Nanobody variants against an Asgard flavodoxin-like domain

The starting design was a nanobody (VHH) modelled against a largely helical face of a flavodoxin-like domain-containing protein from the Asgard group. Every structure and every effect on binding described here was computed, not measured.

Target sequence: MKVAVVYESTRGRTKAMAEAIYESVISTGAECVIFDAREFPGIDDICALALGSSTRMKRTLPMVKRLLSELPALNGLPAAAFGSYGWSGEAPDEIADRLKDLGASLIEGKPIKAKDYPSDSILDECRALGTKLASRCQ

Starting nanobody: QWQLVESGGGLVQAGGSLRLSCTASGFTFTDYMYGWYRQTAGNEREWVAFIFRDSGATYADSVKGRFTISRDNAKNTVYLQMNSLKPEDTAVYYCAAFSKETKKMSWGQGTPVTVSS

Predicted starting complex, target first:
């Protein structure tokens, strides 16, 4: 089973966060896949999910919003939300709320958010999230 | 041909310190990320610490606060400073280089560490 990191990004900022999570997961020896939300095949054979979106117009981006509407009950699947913003960062909160409503086990108290391009500190938070997700797939 | 060579292992009493070194040759050191892993007899190799290209670091819970990974890009060397050593830290310690392009770890030969009580 694999950790899945799934994201939608407009300027590569949320993508950079997703890549930091991905690199951290594989550094532990765990299997990890990373997808743009448009290409994500579903939650079969995954043991943890990180789902991220940039915020646009105070909302989650369209492909992540569609993905969330199509997900099945998550039955305690370990999960976390993340994303970047330029003005306001509502998307990661919306994602976390929806994942919780679907029955996911949120492994972070709050989503990881980056104003503009993620700082080194935010990338380190993403890396710490990656090691936590990996531990749930043991 | 590229190579990772570990050094600095040995016998130390509980509570003591060791510094492991891993010198890389035959490739562009700054393009890679590096980690330390350890293995005891009969068990799978376990992750200990990892350092990213920007020198951010992550640690296994069992070593947080006691071990520090670092890199010296000028010397093509990765270090593991191990403080407050415990008998359960006894293992063969391996350095590894991670290629993002191939998603493969490349491994050194290992350096044994024994922590006596």
């Amino acid at each position: 089973m694999k950790v899945a990191v799934v994201y939608e990004s407009t300027r590569g900022r949320t993508k950079a966060m997703a890549e930091a999570i991905y690199e951290s997961v594989i550094s532990t020896g765990a299997e990890c896949v990373i997808f743009d939300a448009r290409e994500f095949p579903g939650i079969d054979d995954i043991c943890a999910l990180a789902l991220g979106s940039s915020t646009r117009m105070k909302r989650t981006l369209p492909m992540v919003k569609r993905l969330l509407s199509e997900l099945p009950a998550l039955n305690g699947l370990p999960a976390a939300a993340f994303g970047s913003y330029g003005w306001s960062g509502e998307a990661p909160d919306e994602i976390a709320d929806r994942l919780k409503d679907l029955g996911a086990s949120l492994i972070e108290g709050k989503p990881i958010k980056a104003k503009d391009y993620p700082s080194d500190s935010i990338l380190d938070e993403c890396r710490a999230l990656g090691t936590k997700l990996a531990s749930r797939c043991q | 041909q590229w190579q990772l060579v570990e050094s600095g292992g040995g016998l130390v009493q509980a509570g003591g310190s060791l510094r492991l070194s891993c010198t890389a040759s035959g490739f562009t050191f700054t393009d890679y990320m590096y980690g330390w892993y350890r293995q005891t007899a009969g068990n799978e190799r376990e992750w200990v610490a990892f350092i990213f290209r920007d020198s951010g670091a992550t640690y296994a819970d069992s070593v947080k606060g006691r071990f520090t990974i670092s890199r010296d890009n000028a010397k093509n060397t990765v270090y593991l400073q191990m403080n407050s050593l415990k008998p359960e830290d006894t293992a063969v310690y391996y350095c590894a280089a991670f290629s993002k392009e191939t998603k493969k770890m490349s491994w050194g030969q290992g350096t044994p560490v024994t922590v006596s009580s």

Numbering is sequential along each chain and follows no antibody scheme. In the binder's CDR2, Phe50 lay against target Ser27, Phe52 against Glu23, Ser24 and Arg127, and Thr58 against Arg127 and Thr131. Binder Asp54 formed a salt bridge with target Arg127, although it also sat near the like charge of Asp120. From the framework, Tyr37 hydrogen-bonded to the backbone of target Ser27, and Trp47 covered Thr28 and Thr131.

Met33 in CDR1 rested on target Glu23. In CDR3, Phe98 met target Ile26, Lys103 met Tyr22, and Lys100 formed salt bridges with Glu19 and Glu23. Each design was made from, and compared with, the best so far, called the incumbent.

Design 1. Phe52Asp with Asp54Tyr ranked far lower than the starting design. No reliable binding pose emerged, so only the old contacts offered clues. The pair removed both the aromatic ring and the negative charge that had engaged target Arg127, and put a carboxylate where Glu23 might repel it.

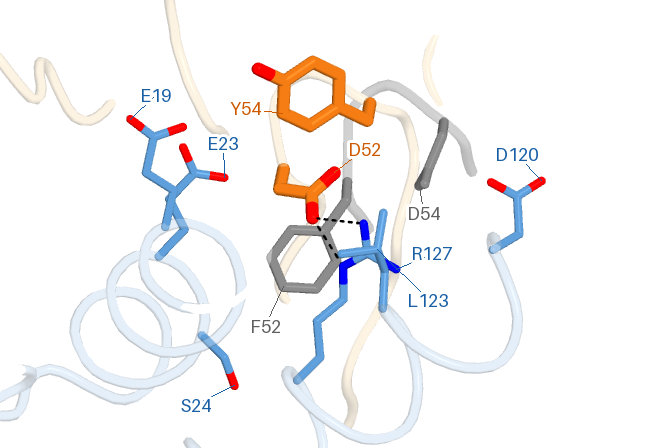
Phe52Asp and Asp54Tyr, with old side chains in gray, new ones in orange, and target Glu19, Glu23, Ser24, Asp120, Leu123 and Arg127 in blue. Throughout, dashed lines are the polar contacts of just the one model drawn; the description keeps to bonds found in a majority of the models.

Design 2. Asp54Asn was predicted to be very harmful, and the binder could not be placed with confidence. Asparagine keeps the size of aspartate but drops its charge. This suggested that the salt bridge to target Arg127 was worth more than any relief from repulsion by Asp120.

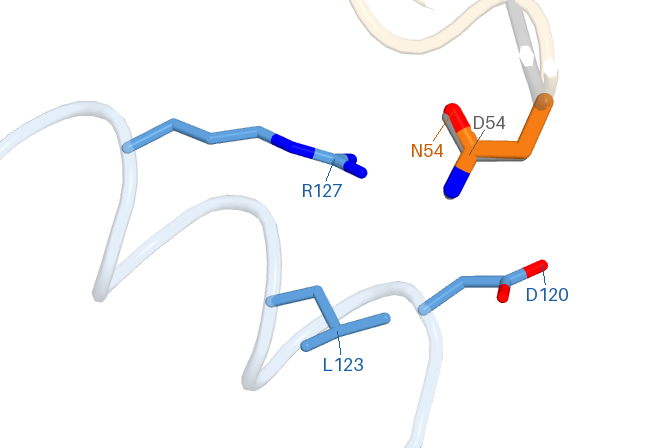
Asp54Asn laid onto the incumbent's pose, near target Asp120, Leu123 and Arg127.

Design 3. Met33Lys and Phe52Glu together ranked far lower, with no dependable pose. Both original side chains had lain against target Glu23. A lysine might pair with that acid while a glutamate might repel it, but their effects could not be separated.

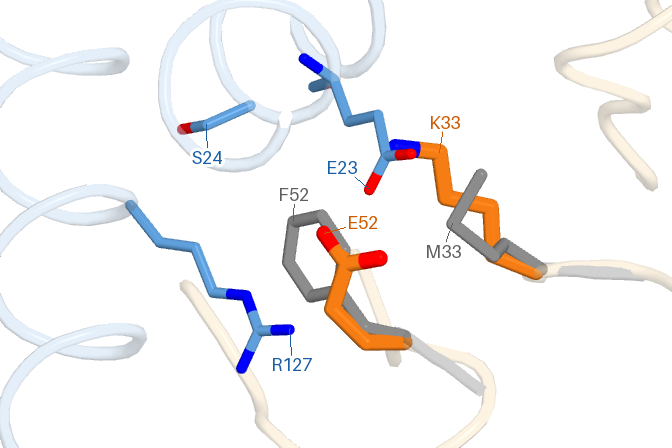
Met33Lys and Phe52Glu superimposed on the incumbent's pose, with target Glu23, Ser24 and Arg127.

Design 4. Phe52Trp was predicted to do great harm and left the pose uncertain. The side chain remained aromatic, so the larger indole may simply not have fitted where phenylalanine had sat among target Glu23, Ser24 and Arg127.

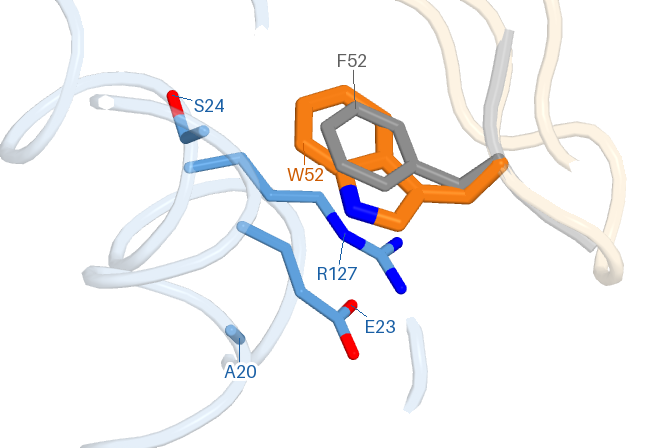
Phe52Trp overlaid on the incumbent's pose, beside target Ala20, Glu23, Ser24 and Arg127.

Design 5. Asp54Tyr alone ranked far below the incumbent and gave no trustworthy complex. This half of design 1 was thus enough for a large loss, probably because a bulky neutral ring could not replace the salt bridge to target Arg127.

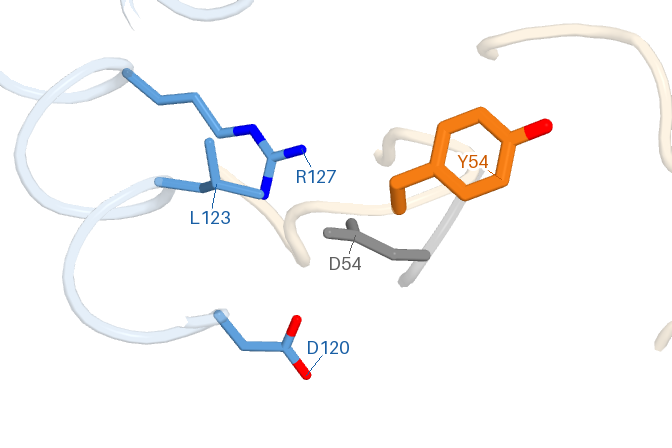
Asp54Tyr laid onto the incumbent's pose, with target Asp120, Leu123 and Arg127.

Design 6. Phe52Arg with Phe98Asn was predicted to be strongly harmful, and no clear pose formed. The first mutation would bring a positive charge near target Arg127, and the second removed a hydrophobic partner of Ile26. Either could have been responsible.

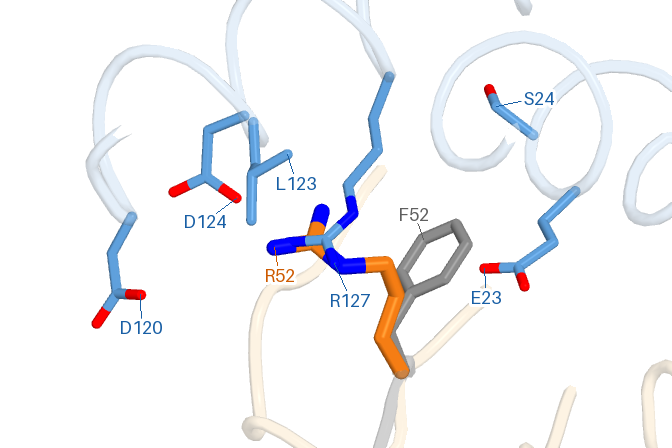
Phe52Arg placed on the incumbent's pose, among target residues including Glu23, Ser24 and Arg127.

Design 7. With Phe50Leu, the design ranked far lower and had no convincing placement. Phenylalanine had covered target Ser27. Leucine is also hydrophobic, so the broad, flat shape of the ring may have been what mattered.

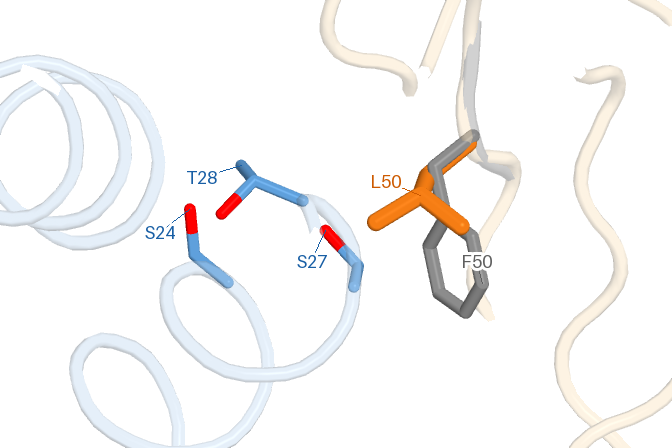
Phe50Leu overlaid on the incumbent's pose, near target Ser24, Ser27 and Thr28.

Design 8. Met33Ser was predicted to be helpful, and this design became the incumbent. Methionine had leaned on target Glu23, whereas serine made no consistent target contact here, so the contacts did not explain the gain. A small polar residue may have been easier to accommodate beside the acid.

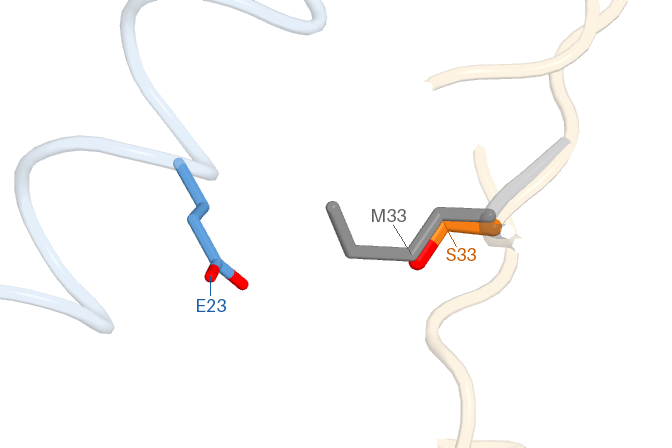
Met33Ser beside target Glu23.

Design 9. Asp54Tyr and Met105Leu ranked far lower than the new incumbent, with the pose unresolved. Binder Met105 had only grazed target Ile26 and Ser27. Given design 5, losing the salt bridge to Arg127 was a plausible cause, and the effect of the leucine remained unknown.

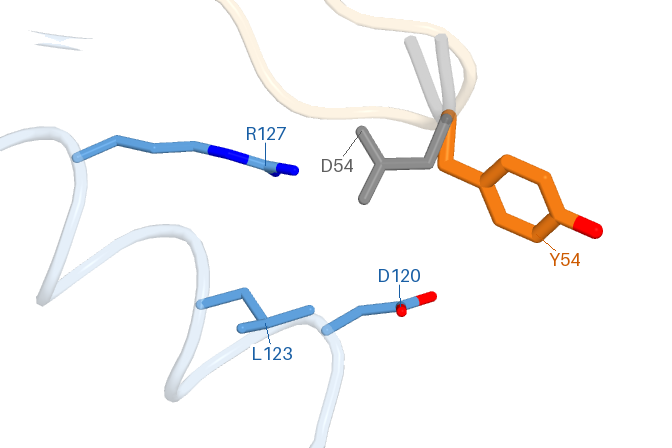
Asp54Tyr superimposed on the incumbent's pose, near target Asp120, Leu123 and Arg127.

Design 10. Gly56Leu was predicted to be very harmful and yielded no reliable complex. The glycine had just brushed target Asp124 and Arg127. A side chain there may have crowded them or disturbed a CDR2 backbone shape that favors glycine.

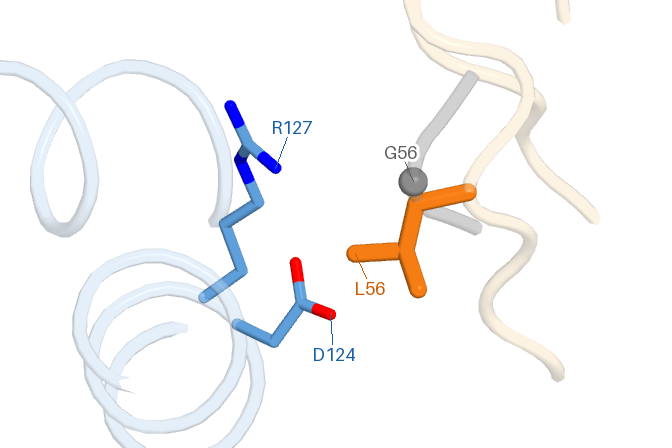
Gly56Leu with target Asp124 and Arg127.

Design 11. Gly56Glu also ranked far lower, again without a settled pose. Glutamate could in principle pair with target Arg127, though it would also approach Asp124. The similar results for a hydrophobic and an acidic residue pointed to space or backbone shape as the constraint.

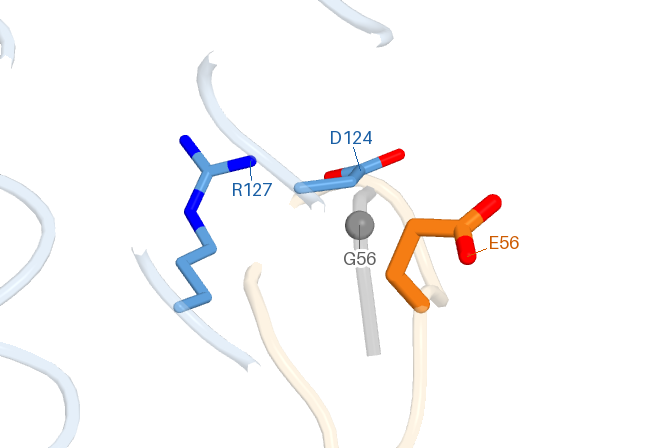
Gly56Glu with target Asp124 and Arg127.

Design 12. For Asp54Phe, the predicted harm was large and the binder's position uncertain. Like asparagine and tyrosine, phenylalanine offered target Arg127 no negative charge, which was the likely common cause.

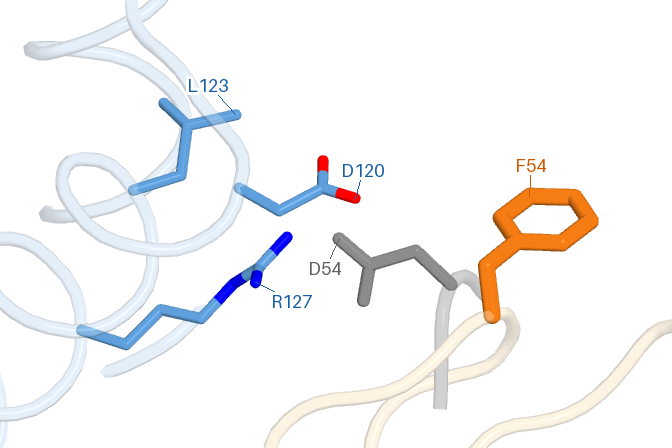
Asp54Phe near target Asp120, Leu123 and Arg127.

Design 13. Thr58Leu ranked far lower. Leucine kept the contacts with target Arg127 and Thr131 and also reached Ser24, while binder Trp47 lost Thr131 and gained a hydrogen bond to the backbone of Ser27. The extra bulk may have shifted the framework's fit, but these contacts did not account for so large a drop.

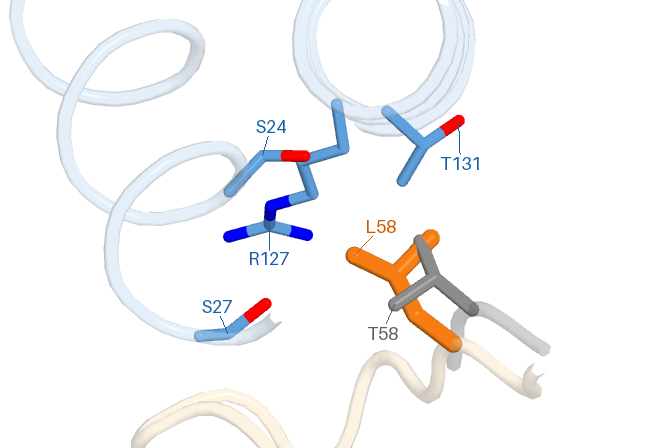
Thr58Leu among target Ser24, Ser27, Arg127 and Thr131.

Design 14. Thr58Lys with Phe98Pro was predicted to be severely harmful, leaving no credible pose. Lysine would place a like charge beside target Arg127. Proline removed the ring that had met Ile26 and might have distorted CDR3. Neither mutation was tested alone.

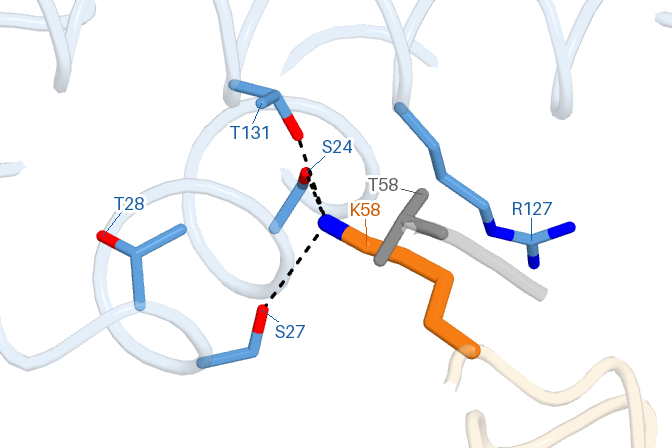
Thr58Lys with target Ser24, Ser27, Thr28, Arg127 and Thr131.

Design 15. Asp54Gln and Phe98Leu ranked lower. Glutamine replaced the salt bridge to target Arg127 with a hydrogen bond, leucine still touched Ile26, and binder Lys103 gained a salt bridge to Glu23. The hydrogen bond may have partly substituted for the charge pair, although the loss could not be assigned to either mutation.

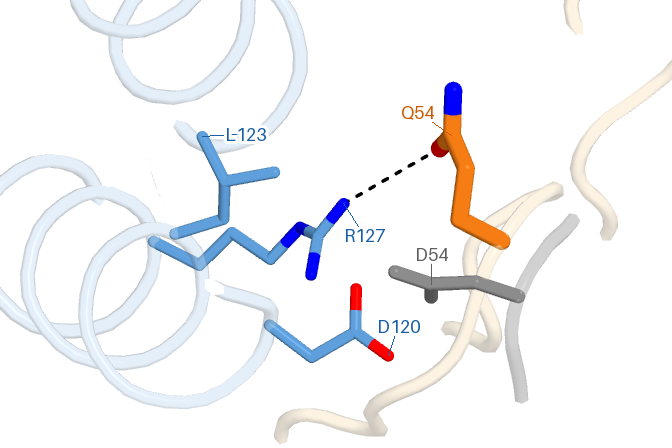
Asp54Gln near target Asp120, Leu123 and Arg127.

Design 16. Lys100Arg with Met105Phe ranked higher, and both mutations joined Ser33 in the incumbent. Arginine kept the salt bridge to target Glu19 but gave up lysine's contacts with Glu23. Phenylalanine settled against Ile26, which methionine had scarcely reached. Better burial of that hydrophobic residue was a plausible explanation, but the gain belonged to the pair.

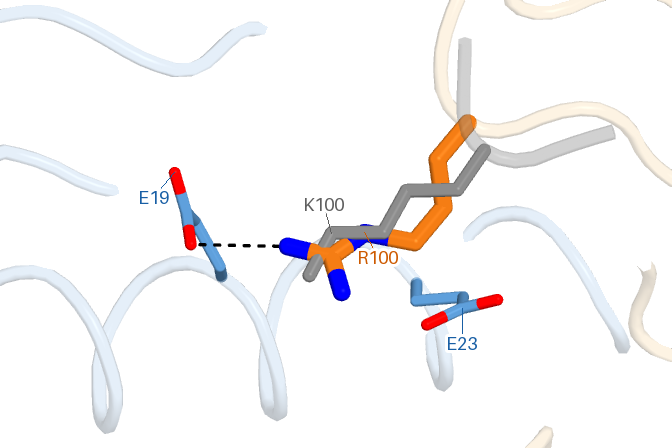
Lys100Arg with target Glu19 and Glu23.

Design 17. Arg100Leu was predicted to be helpful and was carried forward. The salt bridge to target Glu19 gave way to packing against Glu19 and Tyr22. Exposed charge pairs often contribute little because water competes for them, so covering the tyrosine ring and the glutamate's carbon chain may have been worth more.

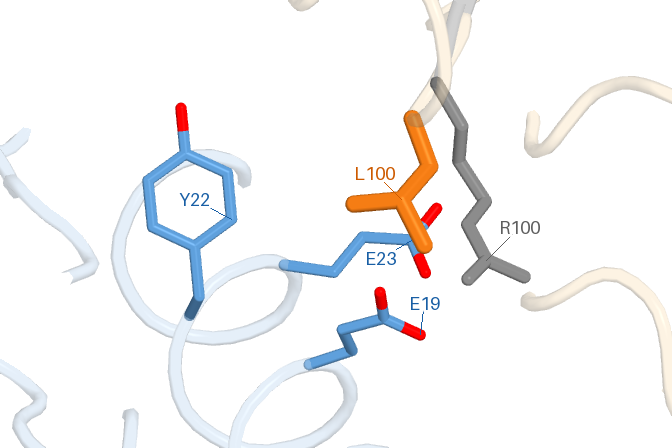
Arg100Leu with target Glu19, Tyr22 and Glu23.

Design 18. Arg53Lys was predicted to be harmless, ranking about level with the incumbent, and was not kept. Arginine had only skimmed target Glu23, and lysine made no lasting contact, consistent with a conservative change at the edge of the interface.

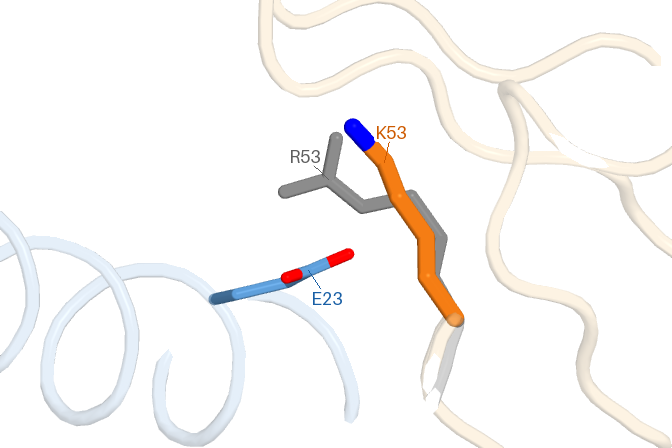
Arg53Lys near target Glu23.

The best overall was design 17, which carried Met33Ser, Lys100Leu and Met105Phe relative to the start. It ranked far higher than the starting design, and its interface was predicted with confidence.

Final nanobody: QWQLVESGGGLVQAGGSLRLSCTASGFTFTDYSYGWYRQTAGNEREWVAFIFRDSGATYADSVKGRFTISRDNAKNTVYLQMNSLKPEDTAVYYCAAFSLETKKFSWGQGTPVTVSS

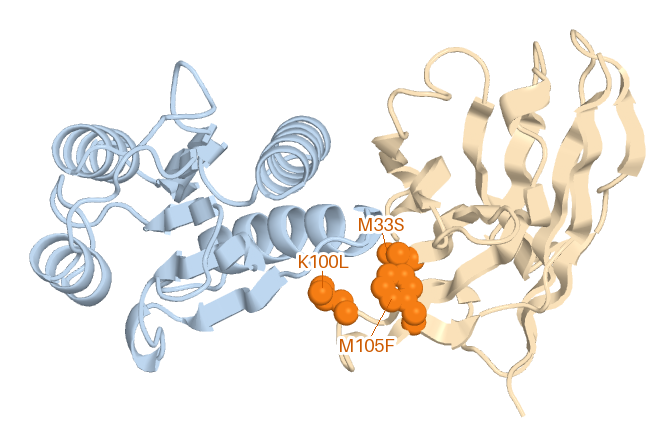
The final complex, with the target in pale blue, the binder in pale orange, and side chains that differ from the start as orange spheres.

The predictions favored a binder that kept its CDR2 fit around target Ser24, Ser27 and Arg127. That meant phenylalanine at binder positions 50 and 52, aspartate at 54 for the salt bridge, glycine at 56 and a compact threonine at 58. Framework Tyr37 and Trp47 together held target Ser27, Thr28 and Thr131, and Lys103 lay on Tyr22, though none of these three binder residues was varied.

Elsewhere, the predictions favored a small polar serine at 33, which hydrogen-bonded to target Glu23 in the final model, and a hydrophobic CDR3 face, with Leu100 on Glu19 and Tyr22 and both Phe98 and Phe105 on Ile26. They argued against neutralizing binder position 54, charging or enlarging 52, removing the ring at 50, or adding bulk at 56 or 58.